# An antibody Fv against a Streptomyces AraC family regulator

A tryptophan at the start of a helix, with two more close by in sequence, marked this site on the target, an AraC family transcriptional regulator from Streptomyces. Every structure and binding effect described here was computed, not measured.

Target sequence: MPWPWLEQWVISERLEAACRLLTSPQHAGLPVSAVAARCGFTSPSHFTRRFRATYGVTPREWRRHRTGEASRAVPEDRP

Starting Fv: VH: EVQLVESGPGLVQPSQSLSITCTVSGFPLRLAFIHWVRQSPGKGLEWLGVISNNGNAYYNAAFISRLSITKDNSKSQVFFKMNSLQPNDTAVYYCDRLKPLIGGSGYWGQGTLVTVSA VL: DVLMTQSPLSLPVSLGDQASISCRSSQTLLEYLGYTLLEWYLQKPGQSPKLLIYKASNRAYGVPDRFSGSGSGTDFTLKISRVEAEDLGVYYCFQGQNQQGTFGGGTKLEIK

Antibody residues are labelled VH or VL and numbered sequentially along each chain. Unlabelled residues belong to the target. Each variant was compared with the parent sequence, the best design up to that point.

## The VH loops along the helix

The first variant combined VH Arg30→Thr, VH Leu101→Gly, VH Ile102→Lys and VH Ser105→Ala. The arginine had grazed Thr54, the leucine had rested on Glu13, the isoleucine had covered Glu13 and Ala17, and the serine had no steady partner. Predicted affinity was lower. No reliable pose emerged, possibly because nonpolar packing against the helix had been removed.

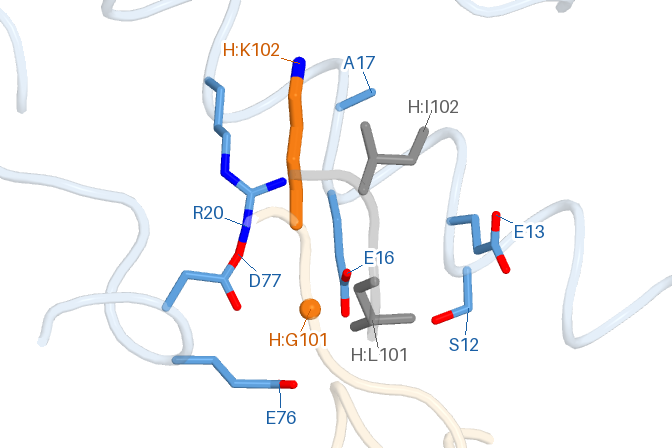
VH Ile102→Lys and VH Leu101→Gly near Glu13 and Ala17, with old side chains gray, new ones orange and target residues blue. Dashes in these pictures mark polar contacts in a single prediction; the discussion ignores those that don't recur across predictions.

VH Tyr58→Leu replaced a ring lying against Pro4 and Trp5. Computed binding went down, and the pose was uncertain. Leucine probably matched these cyclic side chains less well than a flat aromatic face did.

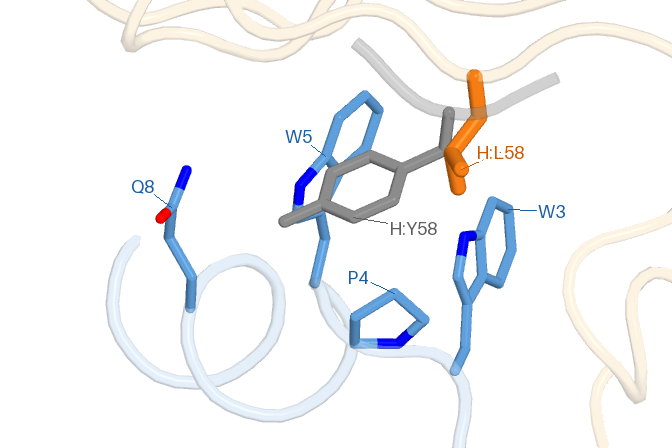
VH Tyr58→Leu beside Pro4 and Trp5.

Next came VH Phe27→Pro, at a position without steady contact; VH Asn53→Phe, bordering Gln8 and Ser12; VH Arg97→Tyr, at a salt bridge to Glu16; and VL Leu30→Ala, at the edge of Trp3. The set was predicted to destabilize the complex. Without a dependable pose, loss of the charge pair was only one possible cause.

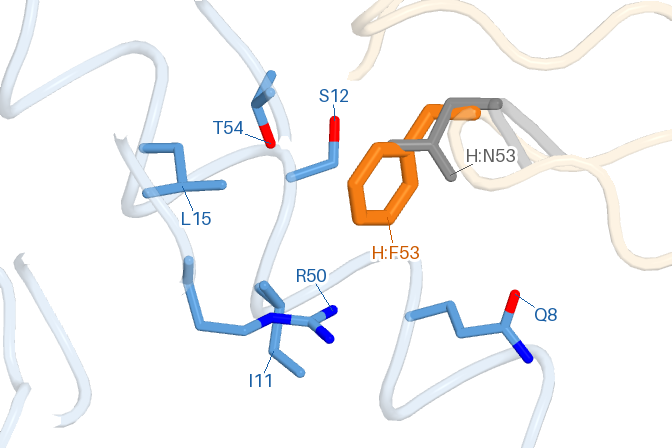
VH Asn53→Phe near Gln8 and Ser12.

VH Lys99→Trp changed a residue that only brushed Trp9. Predicted affinity was lower, and the Fv could not be placed reliably. The bulky indole may have fitted poorly, or the charge may have mattered near Glu13 and Glu16.

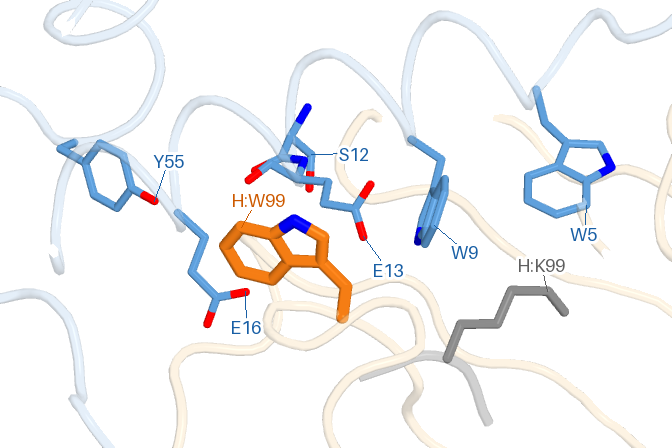
VH Lys99→Trp overlaid on the parent pose, with Trp9, Glu13 and Glu16.

## CDR-H3 and CDR-L3

Another variant carried VH Gly103→Asn, VH Gly106→Asp, VL Gln97→Trp and VL Gly101→Thr. Only the glutamine had made steady contact, against Trp3. Computed binding went up sharply, and this variant became the parent sequence.

In a shifted pose, VH Asn103 hydrogen-bonded to Glu13 and Arg20. VL Trp97 lay against Trp5 and Trp9 and formed a backbone-to-backbone hydrogen bond with Trp3. VL Thr101 grazed Trp3, while VH Asp106 found no partner. Elsewhere, VH Trp47 reached Trp3, VH Leu101 reached Leu6 and VH Lys99 paired with Asp77, although CDR-L1 gave up some packing on Leu6 and Val10. Both aromatic packing and hydrogen bonding plausibly helped, but this comparison could not separate the mutations.

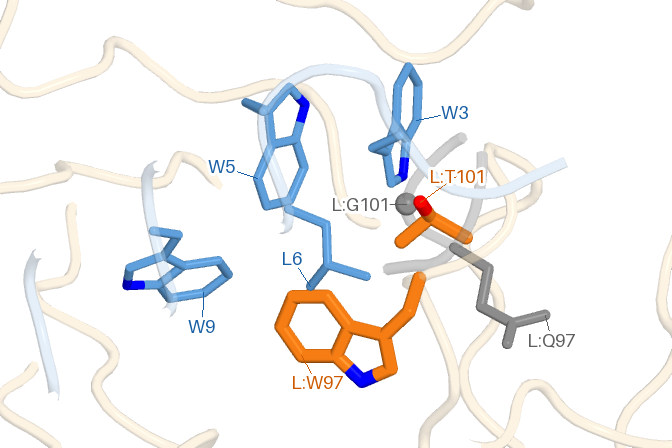
VL Gln97→Trp and VL Gly101→Thr with Trp3, Trp5 and Trp9.

## Aromatic contacts and the CDR-H1 rim

VH Phe33→Tyr added a hydroxyl to a ring touching Trp5, Gln8 and Trp9. Predicted affinity was essentially unchanged, and phenylalanine was kept. Tyrosine hydrogen-bonded to the Trp9 backbone, but the Gln8 contact and the VH Lys99 bridge to Asp77 disappeared, perhaps offsetting that gain.

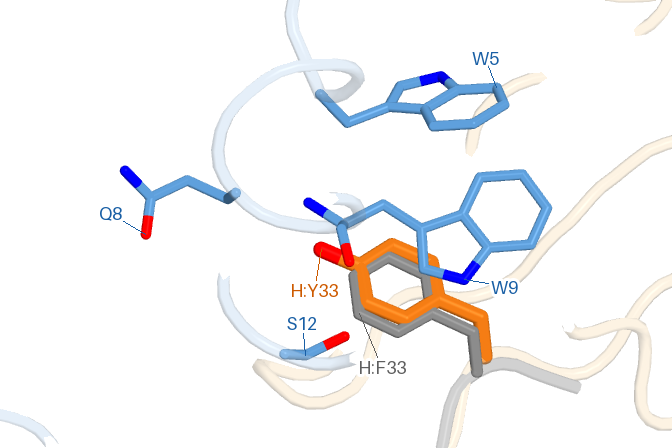
VH Phe33→Tyr among Trp5, Gln8 and Trp9.

VH Tyr58→Val and VH Lys99→Arg were joined by VL Tyr32→Phe and VL Gln99→Met. The old VH residues had packed against Pro4 and Trp5 and bridged to Glu16 and Asp77; the VL pair had touched Leu6, Val10, Pro2 and Trp3. Computed binding went down steeply. No credible pose remained to explain this, although removing the VH Tyr58 ring had already proved unfavorable alone.

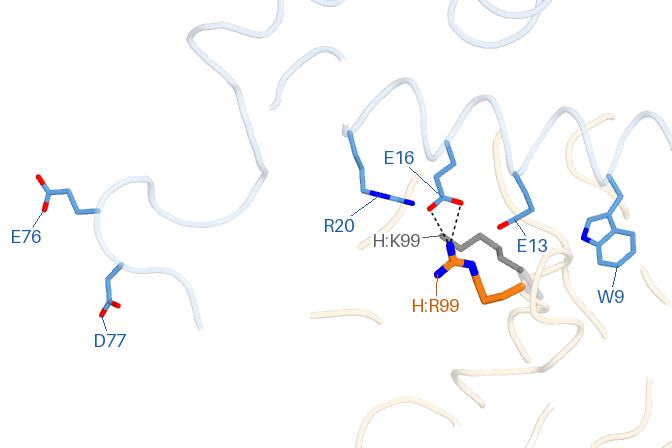
VH Lys99→Arg near Glu16 and Asp77.

VH Arg30→Leu replaced a residue hydrogen-bonded to the Thr54 backbone. The mutation was predicted to destabilize the complex. Leucine merely skimmed Thr54, and VH Leu101 lost contact with Leu6. The rim probably preferred a side chain able to donate a hydrogen bond.

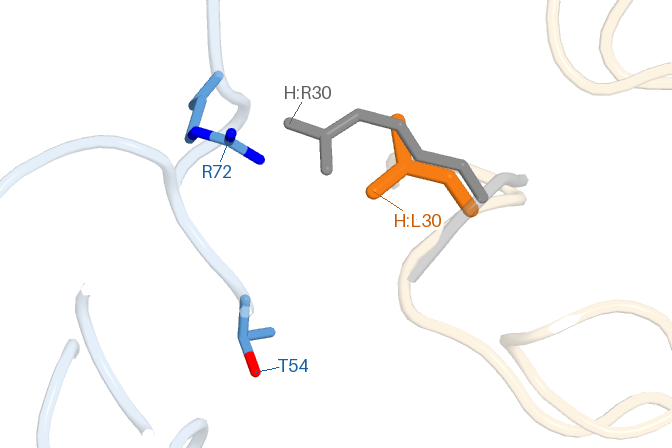
VH Arg30→Leu with Thr54 and Arg72.

## Around Glu13 and the N-terminus

One variant combined VH Ile102→Lys and VH Asn103→Glu, where contacts had spanned Glu13, Arg14 and Arg20, with VL Trp97→Gln and VL Gln99→Gly, where they had involved Pro2, Trp3, Trp5 and Trp9. Predicted affinity was lower. The pose moved, putting VH Lys102 against Ala17, and VH Glu103 bridged to Arg20 but approached the like-charged Glu16. Both new VL residues made only glancing contacts. Repulsion and lost aromatic packing may have outweighed the new salt bridge.

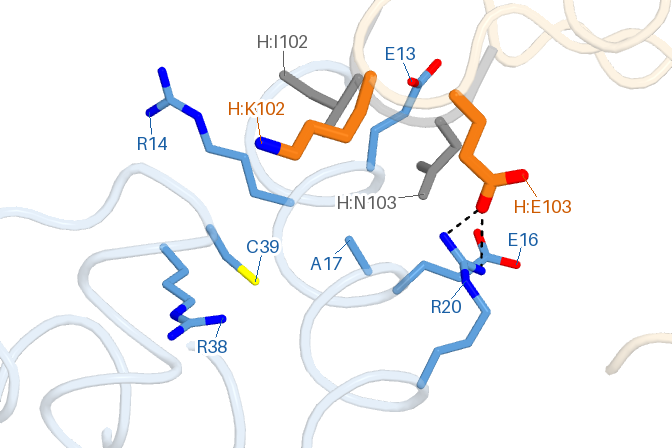
VH Ile102→Lys and VH Asn103→Glu near Glu13, Glu16 and Arg20.

VL Thr101→Pro altered a light contact with Trp3. Computed binding went down, even though proline packed more fully against that residue. VL Gln99 exchanged its hydrogen bond to Pro2 for one to Trp3, and VH contacts with Leu6 and Asp77 were lost. Proline's rigid backbone may have disturbed the surrounding fit.

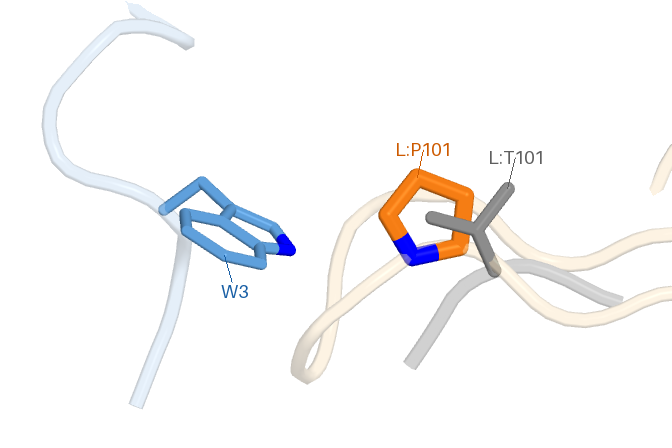
VL Thr101→Pro beside Trp3.

VH Asn103→Thr replaced the residue hydrogen-bonded to Glu13 and Arg20. Predicted affinity stayed about level, and asparagine remained. Threonine hardly touched Glu13, but other residues gained contacts with Trp5, Leu6 and Trp9. The asparagine's bonds therefore seemed dispensable or readily compensated.

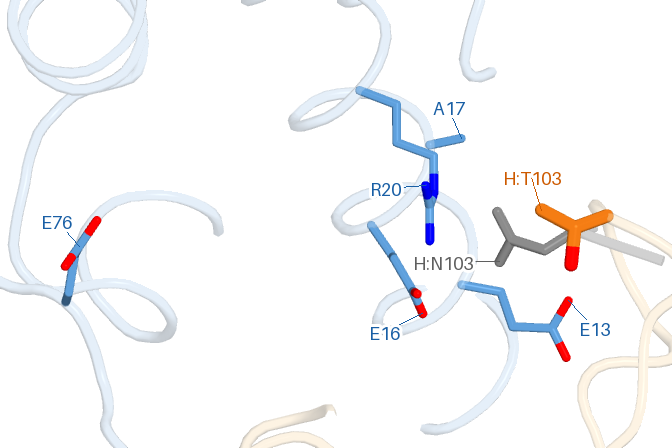
VH Asn103→Thr near Glu13 and Arg20.

VH Asn103→Gly removed the same hydrogen-bonding side chain altogether, restoring the starting residue. This was predicted to destabilize the complex severely, and no trustworthy pose was found. Since threonine had been tolerated without those bonds, a likelier explanation was that glycine left the loop too flexible.

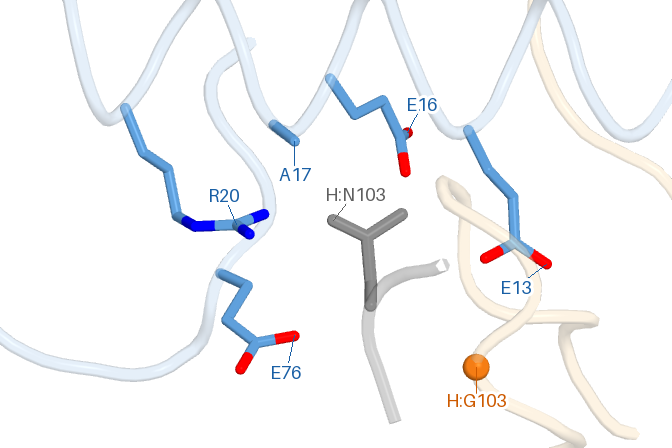
VH Asn103→Gly overlaid on the parent pose, with Glu13 and Arg20.

## The target's two ends

VH Ser105→Tyr and VL Tyr61→Trp, at positions lacking steady contacts, accompanied VL Leu30→Val and VL Gln99→Arg. The leucine had touched Pro2, and the glutamine Pro2 and Trp3. Computed binding barely moved, so the parent sequence was retained. VH Tyr105 hydrogen-bonded to Glu16 and Asp77, VL Trp61 met Pro79, VL Val30 stayed on Pro2, and VL Arg99 added a backbone bond to Met1. Contacts with potentially mobile chain ends may have been worth little, or were offset by losses at VH Lys99 and VH Leu101.

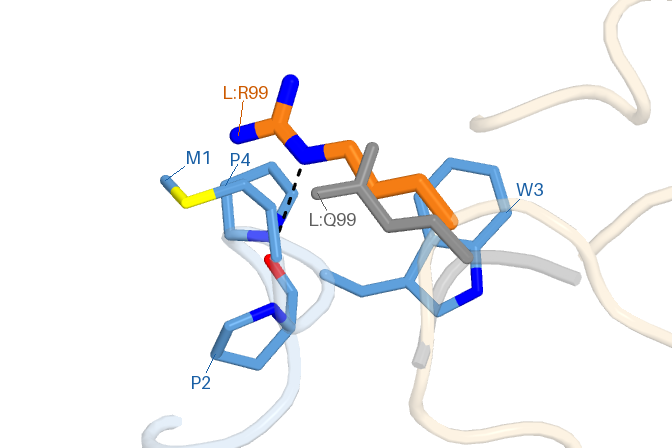
VL Gln99→Arg with Met1, Pro2, Trp3 and Pro4.

## The tryptophan cluster and its neighbors

VH Phe33→Leu and VH Tyr58→Ser replaced rings touching Trp5, alongside VH Lys99→Arg at the bridges to Glu16 and Asp77, and VL Tyr61→Val, which had no steady partner. Predicted affinity was much lower. The pose was unresolved, but stripping aromatic surface from around Trp5 was a plausible cause.

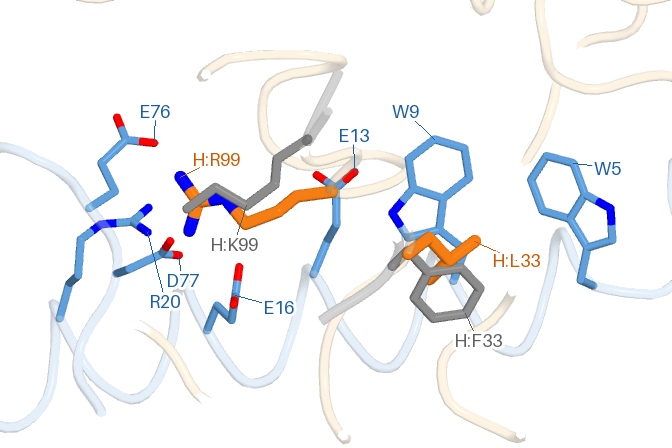
VH Phe33→Leu and VH Lys99→Arg overlaid on the parent pose, with Trp5, Trp9 and Glu16.

A further variant carried VH Val50→Tyr, VH Arg97→Lys, VH Leu101→Phe and VL Gly96→Met. Valine had touched Trp5, arginine had bridged to Glu16 and Asp77, leucine had nestled among Leu6, Trp9, Val10 and Glu13, and the glycine backbone had hydrogen-bonded to Trp3. Computed binding went down markedly, leaving no reliable pose. The larger side chains may have overcrowded the interface.

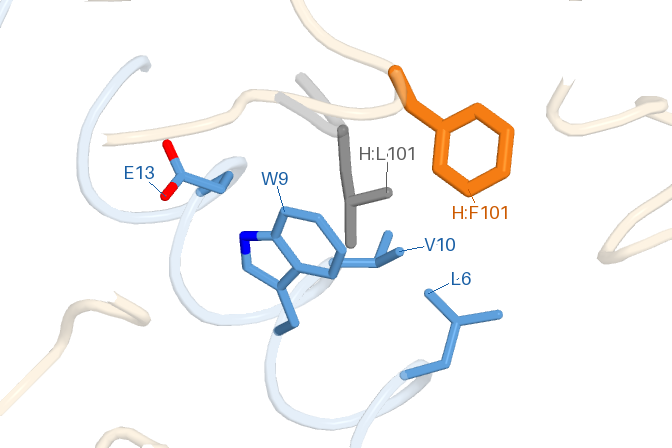
VH Leu101→Phe among Leu6, Trp9, Val10 and Glu13.

VH Leu101→Pro changed the same helix contact, together with VH Leu31→Ala against Tyr55, VH Tyr107→His at the fringe of Asp77, and VL Tyr32→Phe against Leu6 and Val10. Predicted affinity was lower. Alanine and phenylalanine kept their partners and histidine had none, while proline retained only Trp9. VH Ile102 and VH Asn103 also lost backbone bonds to Glu13, suggesting that proline, which lacks an amide hydrogen, had disrupted the loop's hold on that glutamate.

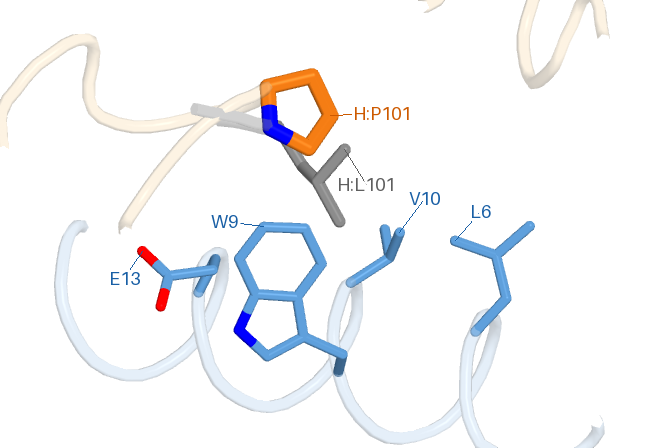
VH Leu101→Pro with Leu6, Trp9, Val10 and Glu13.

VH Arg30→Tyr, VH Phe33→Ile, VH His35→Val and VH Arg97→Lys came together. The arginines had engaged the Thr54 backbone, Glu16 and Asp77, while the rings had covered Trp5, Gln8 and Trp9. The combination was predicted to destabilize the complex greatly. With no dependable structure, the loss could not be traced to particular contacts.

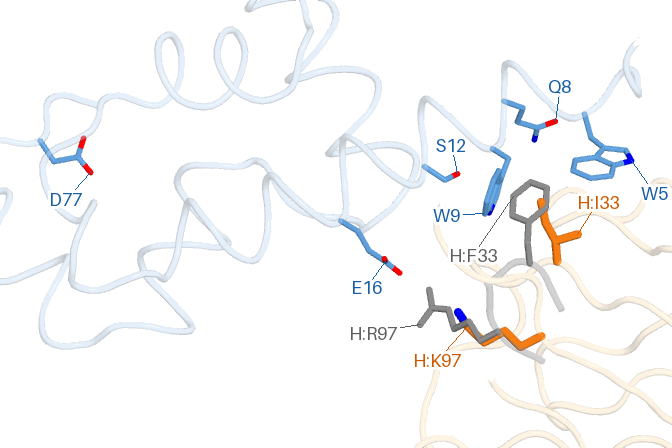
VH Phe33→Ile and VH Arg97→Lys near Trp5, Trp9 and Glu16.

VL Gly96→Asn added a side chain where the backbone had hydrogen-bonded to Trp3. Predicted affinity was higher, and the mutation was kept. Asparagine made its own hydrogen bond to Trp3, VH His35 reached Trp5, and the VH Leu98 backbone bonded to Trp9, although VL Trp97 lost its Trp3 bond and Trp9 packing. A compact polar group probably suited this spot; the earlier methionine had never been tested alone.

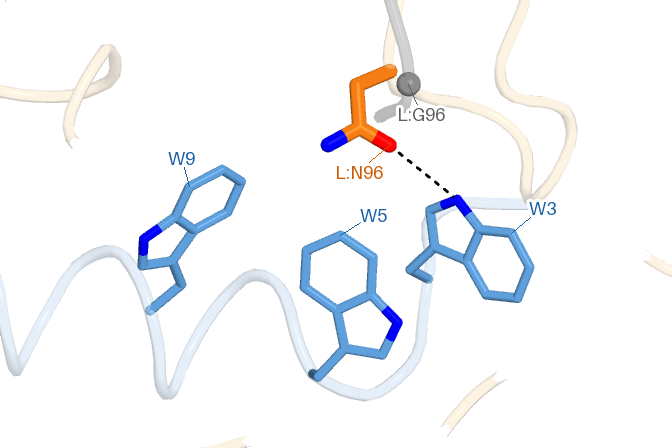
VL Gly96→Asn beside Trp3, Trp5 and Trp9.

## The whole interface

The best design carried VH Gly103→Asn, VH Gly106→Asp, VL Gly96→Asn, VL Gln97→Trp and VL Gly101→Thr. Its predicted affinity was much higher than that of the starting Fv, and its interface was modelled with moderate confidence.

Final Fv: VH: EVQLVESGPGLVQPSQSLSITCTVSGFPLRLAFIHWVRQSPGKGLEWLGVISNNGNAYYNAAFISRLSITKDNSKSQVFFKMNSLQPNDTAVYYCDRLKPLINGSDYWGQGTLVTVSA VL: DVLMTQSPLSLPVSLGDQASISCRSSQTLLEYLGYTLLEWYLQKPGQSPKLLIYKASNRAYGVPDRFSGSGSGTDFTLKISRVEAEDLGVYYCFQNWNQQTTFGGGTKLEIK

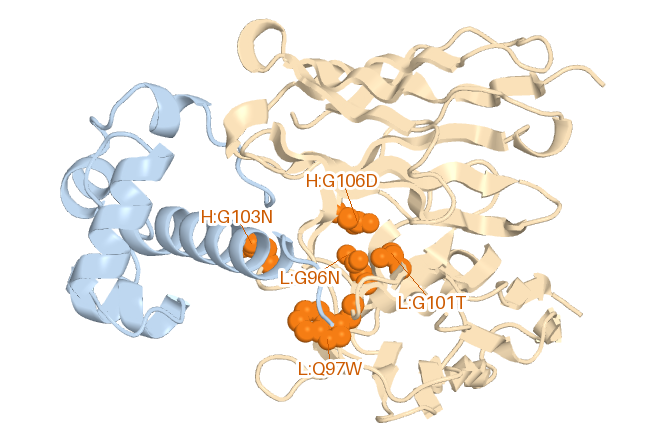
The final complex, with the target pale blue, the Fv pale orange and side chains differing from the start as orange spheres.

The predictions favored a binder that enclosed the target's tryptophans and offered polar partners along the adjoining helix. Single mutations supported an aromatic ring at VH 58 against Pro4 and Trp5, a hydrogen-bond donor at VH 30, lysine over tryptophan at VH 99 near Glu16, and asparagine at VL 96 beside Trp3. VH 33 accepted phenylalanine or tyrosine, and VH 103 asparagine or threonine. Grouped mutations gave weaker support for arginine at VH 97, leucine at VH 101 and tryptophan at VL 97.

The predictions disfavored glycine at VH 103, proline at VL 101, and combinations that removed rings around Trp5, crowded the helix or broke the backbone bonds to Glu13. Extra contacts with the target's C-terminal tail brought no evident computed gain.